The target was 8-oxo-dGTP diphosphatase from Listeriaceae.

Target sequence: MQKDIHVVGAIIQKNNKILCVQRAYSAVNGADWEFPGGKIEPGETPEQALIREVQEEIGCVITVNQAFDHTVYAYEFANVHLTCFLCDLITGEPILHVHQAMKWLNTNELSDLKWSPANLPAVEKLQKKDV

Starting minibinder sequence: MTPEEVYRELRRLLRDFVRADAAGQLEVEERLFEFLAEVPPGEQGAPLERLEREVEERAAAVGDRNAQRSAMYRYMLHLLRKARRRFGDGALAR

Structure prediction before any mutation:
Amino acid sequence: MQKDIHVVGAIIQKNNKILCVQRAYSAVNGADWEFPGGKIEPGETPEQALIREVQEEIGCVITVNQAFDHTVYAYEFANVHLTCFLCDLITGEPILHVHQAMKWLNTNELSDLKWSPANLPAVEKLQKKDV
Amino acid sequence: MTPEEVYRELRRLLRDFVRADAAGQLEVEERLFEFLAEVPPGEQGAPLERLEREVEERAAAVGDRNAQRSAMYRYMLHLLRKARRRFGDGALAR
């Protein structure tokens, strides 16, 4: 039985655009794009984890609204449960504390990026919602 | 295992972390926390602190001239600070 890892992602909306961030790594082909977020730590609700991760990673304060998508992606090492929440930015301008790049994109531009596979269902759902 | 051996393994895991894609980074983070859990309580902090200082020094040397490398060092520090919260201050290692 593979272990289960629970991760949260923030779909942060401002001025009808969505914040996308790029992981930092030294791979030749560049890093995948993702929504800001991370693992739920012991003792946290999903919302608490998301507020913490967004503050740590980009220095912003958000409201966490409704869960938008829940995807289970099976890797050899674990089943990753990614829950993406719709969020609004309360204060702060994003700062790249841990990511190498960021973009504010309209939903029809999201497919221009190479997304981490676990994020793809949420991205596709966002694009269908706009159609 | 010796403090030097702990430091060396952490350094290796950190290198694997930044070379991986998103899924691989999650895997390496799990391995790093599993490894630290096997280090005797109270012995995790010094190797972590040493590695954090080393990465901070490298980050300072790069500055803002290489955004990708600077972001890589910041991501390494992010992981190390997570580990220090869990293990490095001793009080939470139990």

All structures and effects here were computed by a predictive model, and none was confirmed by experiment.

The first trial was E27M/Y75I. Binder E27 rested against target F77, while binder Y75 hydrogen-bonded to target R23 and lay against R23, A24 and V98. The pair was predicted to be harmless but no better, so the starting sequence remained the working design. M27 still met F77, whereas I75 kept only V98, suggesting that the tyrosine's hydrogen bond was dispensable.

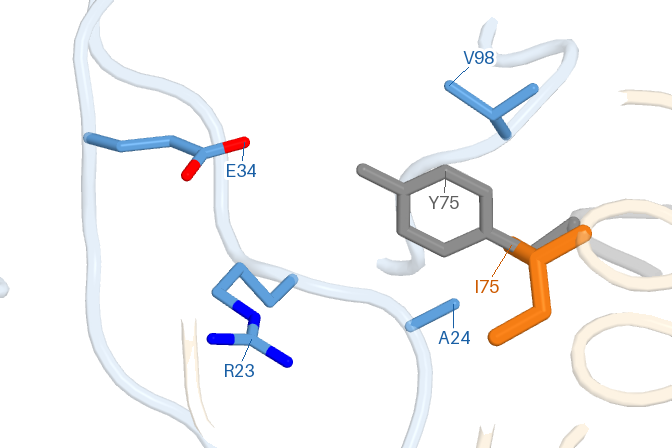
Binder Y75I beside target R23, A24, E34 and V98, with the old side chain gray, the new one orange and target residues blue. Each close-up shows one of several predicted models, with close polar atoms joined by dashes; only those that persist from model to model count as bonds in the text.

Next came A23N/L26F in helix 2. Binder A23 touched target Y75, and binder L26 sat against target I5, K39, F77 and V80. The predicted effect was negative. N23 kept its contact, while F26 exchanged I5 and K39 for target Y75, and binder E29 lost its salt bridge to K39. The rigid ring may have fitted poorly, though the asparagine could share the blame.

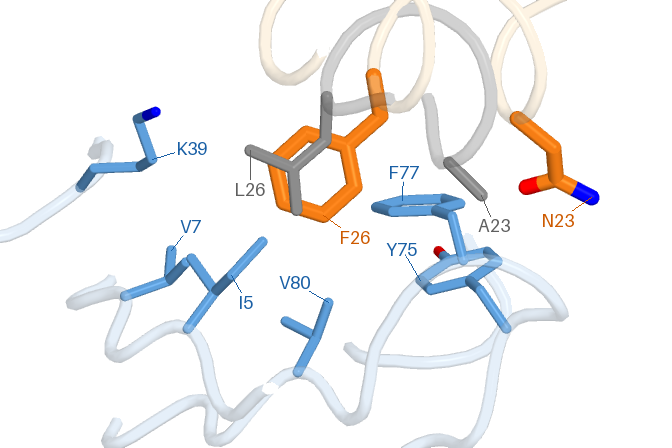
Binder A23N/L26F with target I5, V7, K39, Y75, F77 and V80.

L26M alone then replaced that leucine beside target I5, K39, F77 and V80. It was predicted to be helpful and entered the working design. M26 settled against target Y75 and F77, and binder M72 gained contact with target A24. A flexible, unbranched side chain with a polarizable sulfur probably suited those aromatic rings.

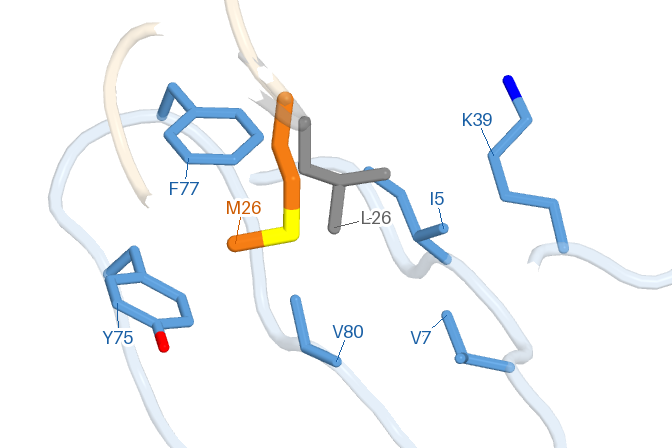
Binder L26M with target I5, V7, K39, Y75, F77 and V80.

In helix 4, K82E reversed the charge of a lysine that formed a salt bridge with target E53. By the model, this variant was less likely to bind. E82 lay near target E41 and E53, so repulsion had probably replaced attraction.

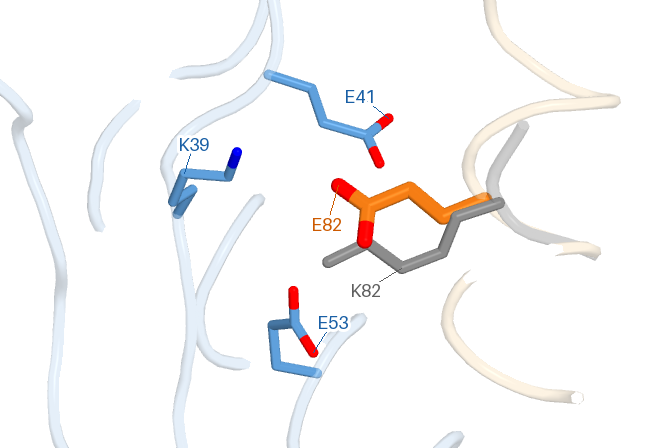
Binder K82E with target K39, E41 and E53.

A22L/Y75F enlarged an alanine that grazed target R23 and Y25, and removed the hydroxyl from the binder tyrosine bonded to R23. The predicted effect was negative. L22 leaned on R23, and F75 stayed against target R23 and A24 without the hydrogen bond. Binder Q25 also lost its bond to the A24 backbone. Since the hydroxyl had seemed dispensable earlier, the bulkier L22 was a plausible cause, but it was not tested alone.

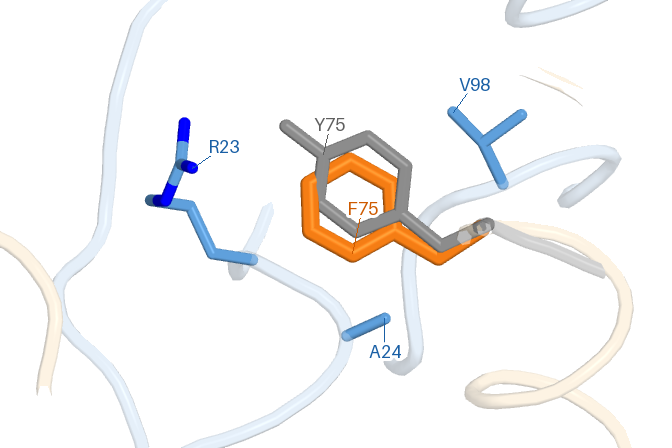
Binder Y75F with target R23, A24 and V98.

D21L changed a binder loop residue that only brushed target Y25 and N29. The substitution was predicted to be harmful. L21 made little contact itself, but binder Q25 lost its bond to target R23, M26 left target Y75, and M72 left target A24. The aspartate may have helped position the start of helix 2.

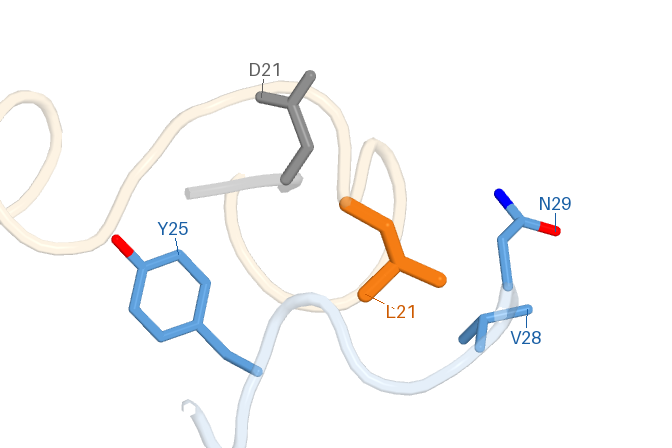
Binder D21L with target Y25, V28 and N29.

The following trial was Q25K/K82P. Binder Q25 hydrogen-bonded to target R23 and the backbone of A24, and binder K82 paired with target E53. The model made this variant less likely to bind. All those interactions disappeared, and both new residues scarcely reached the target. A lysine near an arginine and a proline within a helix were each potential liabilities.

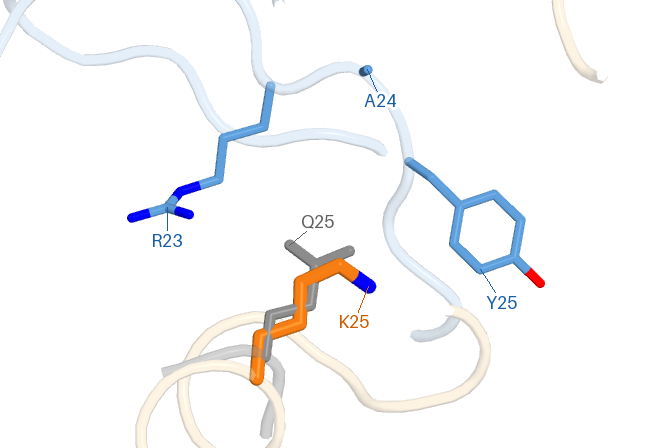
Binder Q25K with target R23, A24 and Y25.

D21Y/Q68V altered the loop aspartate near target Y25, along with a helix 4 glutamine that hydrogen-bonded to the target backbone at Y25 and S26. Together they had a negative predicted effect. Y21 came to rest on Y25, but V68 only skimmed it. The added aromatic contact may not have repaid the loss of bonds that a valine side chain cannot make.

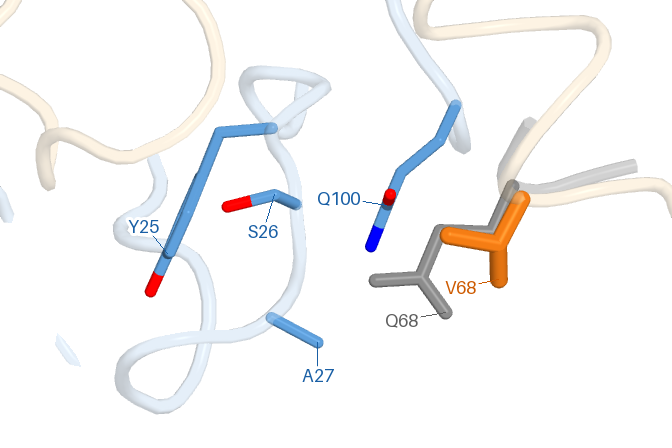
Binder Q68V with target Y25, S26, A27 and Q100.

E34A/A71E replaced a glutamate salt-bridged to target K3 and an alanine tucked against target Q100. The predicted effect was strongly negative. The binder could no longer be placed reliably, so no new contacts could be read. The missing charge pair, a large charged group in a small space, or both might have been responsible.

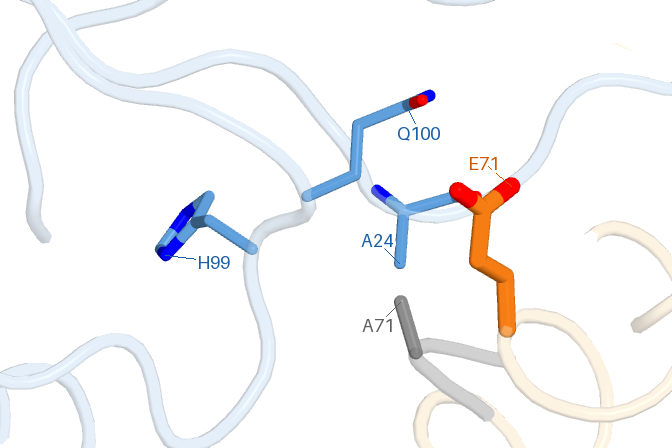
Binder A71E with target A24, H99 and Q100.

R85E/R86E reversed neighboring charges in helix 4. Binder R85 formed salt bridges with target E41 and E56 despite lying near R52, and binder R86 grazed target P42. The pair was predicted to be harmful. Neither glutamate held a lasting contact, consistent with this largely acidic patch preferring a positive partner.

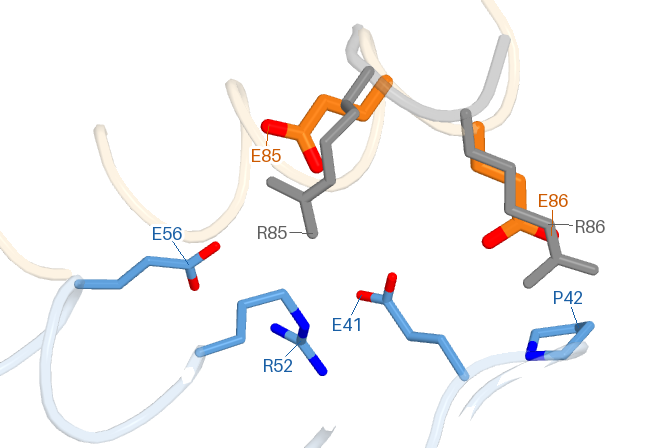
Binder R85E/R86E with target E41, P42, R52 and E56.

K82R exchanged the lysine paired with target E53 for another basic residue. The predicted effect was neutral, and the working design kept K82. R82 paired with target E41 instead, while also approaching the positive target K39. Beside the K82E result, this suggested that charge mattered more here than the exact side chain.

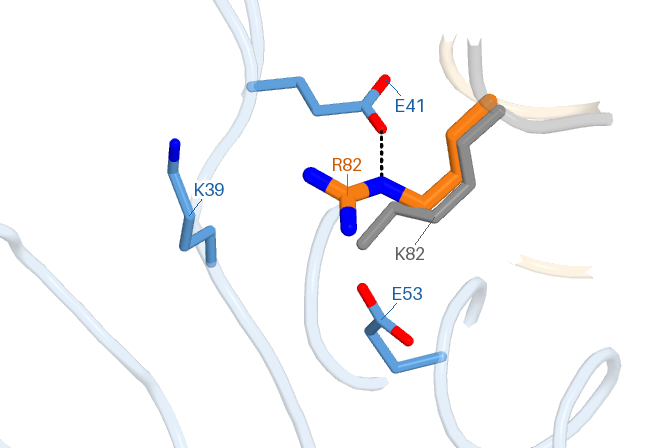
Binder K82R with target K39, E41 and E53.

M26I/E27L returned to helix 2, where binder M26 lay on target Y75 and F77, and binder E27 on F77. The result was less likely to bind, by the model. I26 turned to target I5, V7 and V80, and L27 met target Y75, leaving neither on F77. Isoleucine's branching may have prevented methionine's fit, although the substitutions were not separated.

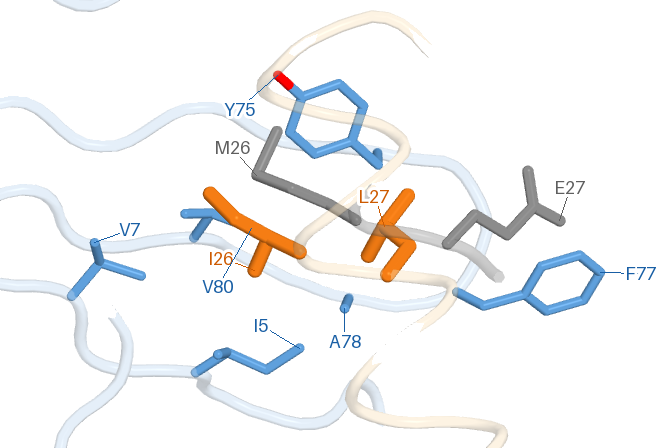
Binder M26I/E27L with target I5, V7, Y75, F77, A78 and V80.

A23L/Q25D changed the alanine against target Y75 and the glutamine bonded to target R23 and A24. This combination was predicted to be very harmful. No trustworthy arrangement of the complex emerged, so contacts could not explain it. Leucine may have been too large, or aspartate too short and unable to donate a hydrogen bond.

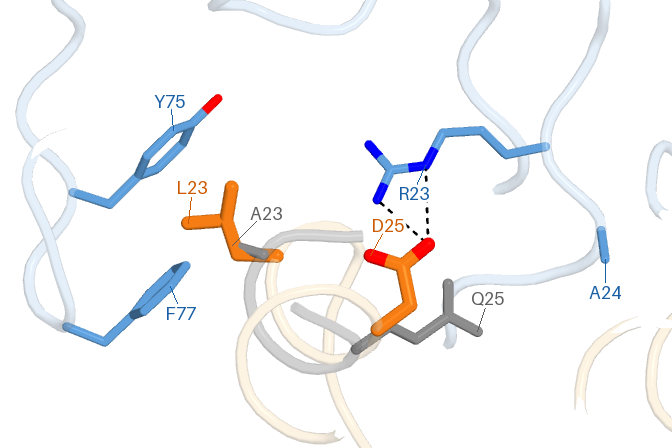
Binder A23L/Q25D with target R23, A24, Y75 and F77.

Then came E30K/R74M. Binder E30 formed salt bridges with target K3 and K39 and touched I5, while binder R74 hydrogen-bonded to the target backbone at L96, H97 and H99. By the model, the variant was far less likely to bind, and its position on the target was uncertain. K30 would presumably have faced like charges, and methionine lacks arginine's hydrogen-bond donors, so either might have sufficed.

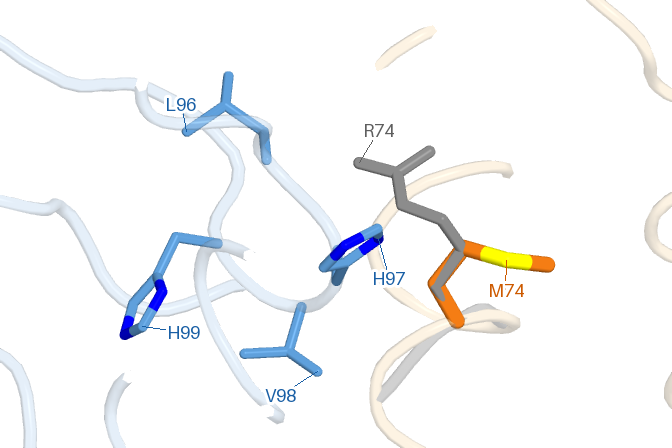
Binder R74M, laid onto the earlier design's pose, with target L96, H97, V98 and H99.

E29A/Q68M replaced a glutamate now only lightly touching target K39 and the glutamine bonded to the backbone of target Y25 and S26. Its predicted effect was negative. A29 had no stable partner, M68 rested on Y25 without hydrogen bonds, and binder Q25 lost its bonds to target R23 and A24. As with valine, a nonpolar residue at 68 seemed to suit this loop less well, though neither was tried alone.

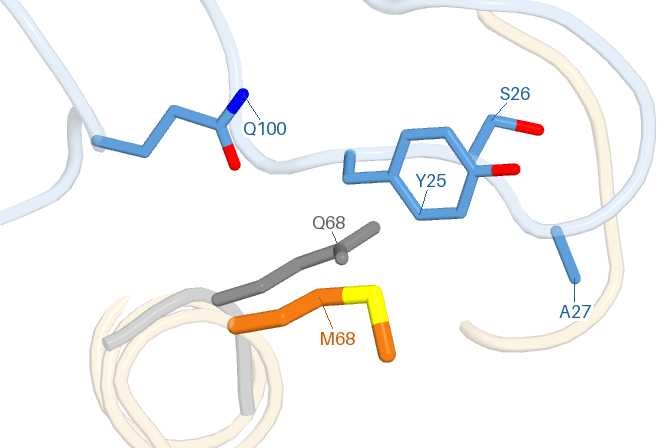
Binder Q68M with target Y25, S26, A27 and Q100.

Q44V/M72A changed a helix 3 glutamine with no regular target contact and a helix 4 methionine lying on target A24 and Y25. The predicted effect was positive, and both joined the working design. V44 stayed clear of the target, and A72 only grazed A24. Binder Q25 now touched target Y25, binder H78 hydrogen-bonded to target E53, and binder Y75 met target V98 while giving up A24 and its bond to R23. Less bulk at 72 may have let the helices reseat, but V44 could also have contributed.

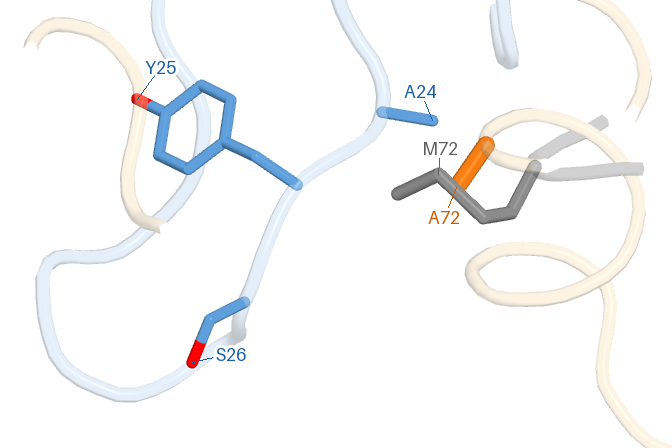
Binder M72A with target A24, Y25 and S26.

A22G/L77A trimmed an alanine that now rested on target Y25 and a helix 4 leucine without a consistent target partner. The model found this variant more likely to bind, and it became the working design. G22 hardly met the target and A77 stayed off it, but binder D21 gained contact with target Y25, and binder Q68 with target S26. Removing a methyl group perhaps let that loop come closer, though an indirect effect of A77 remained possible.

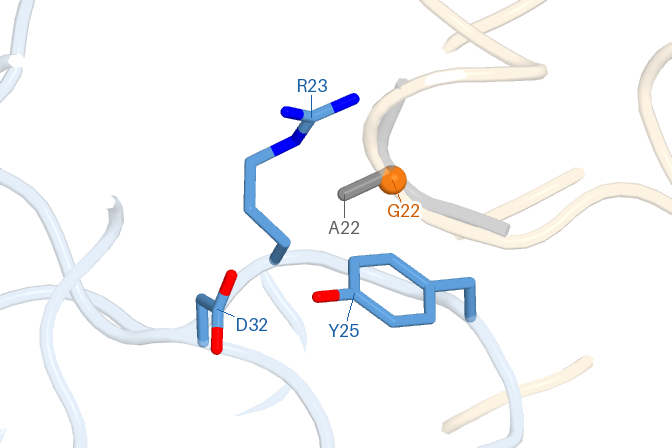
Binder A22G with target R23, Y25 and D32.

A71P/A83V replaced helix 4 alanines, the first against target H99 and Q100 and the second without lasting target contact. The pair was predicted to be severely harmful. P71 kept only Q100, V83 found no partner, and binder Q68 lost its packing with target Y25, S26 and Q100. Proline probably distorted the helix near Q68, although its role was not isolated.

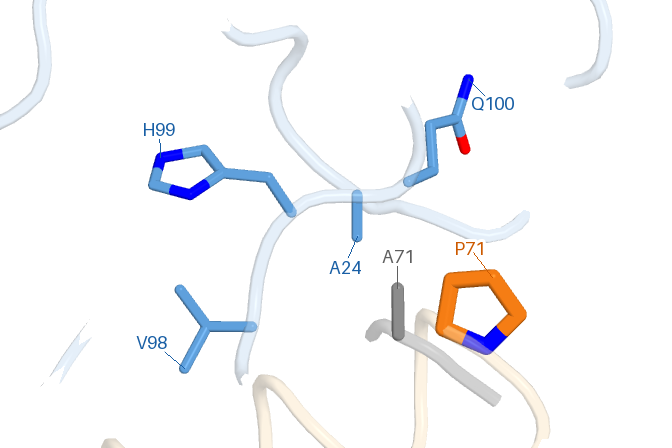
Binder A71P with target A24, V98, H99 and Q100.

The best design overall carried A22G/L26M/Q44V/M72A/L77A. It had a confidently predicted interface and, by the model, was far more likely to bind than the start.

Final sequence: MTPEEVYRELRRLLRDFVRADGAGQMEVEERLFEFLAEVPPGEVGAPLERLEREVEERAAAVGDRNAQRSAAYRYMAHLLRKARRRFGDGALAR

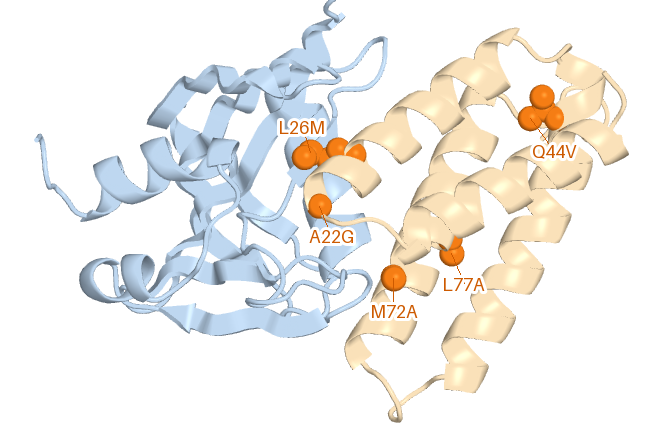
The final complex, with the target pale blue, the binder pale orange and side chains that differ from the start as orange spheres.

The predictions favored an interface carried by binder helices 2 and 4. In helix 2, the clearest preference was a flexible methionine at 26 against target Y75 and F77. The best design also kept a small residue at 23, glutamine at 25 for target R23 and A24, and acids at 30 and 34 for target K39 and K3. In helix 4, it kept glutamine at 68 against the target's Y25 loop, alanine at 71 beside target H99 and Q100, arginine at 74 for the backbone of target L96 and H97, and positive charges at 82 and 85 for target E41, E53 and E56.

Small residues at binder 22 and 72 accompanied predicted gains, whereas reversed charges, prolines in helix 4 and hydrophobic replacements at 21 or 68 accompanied losses and appeared best avoided. Only binder positions 21, 26 and 82 were changed singly, so the other preferences were less certain.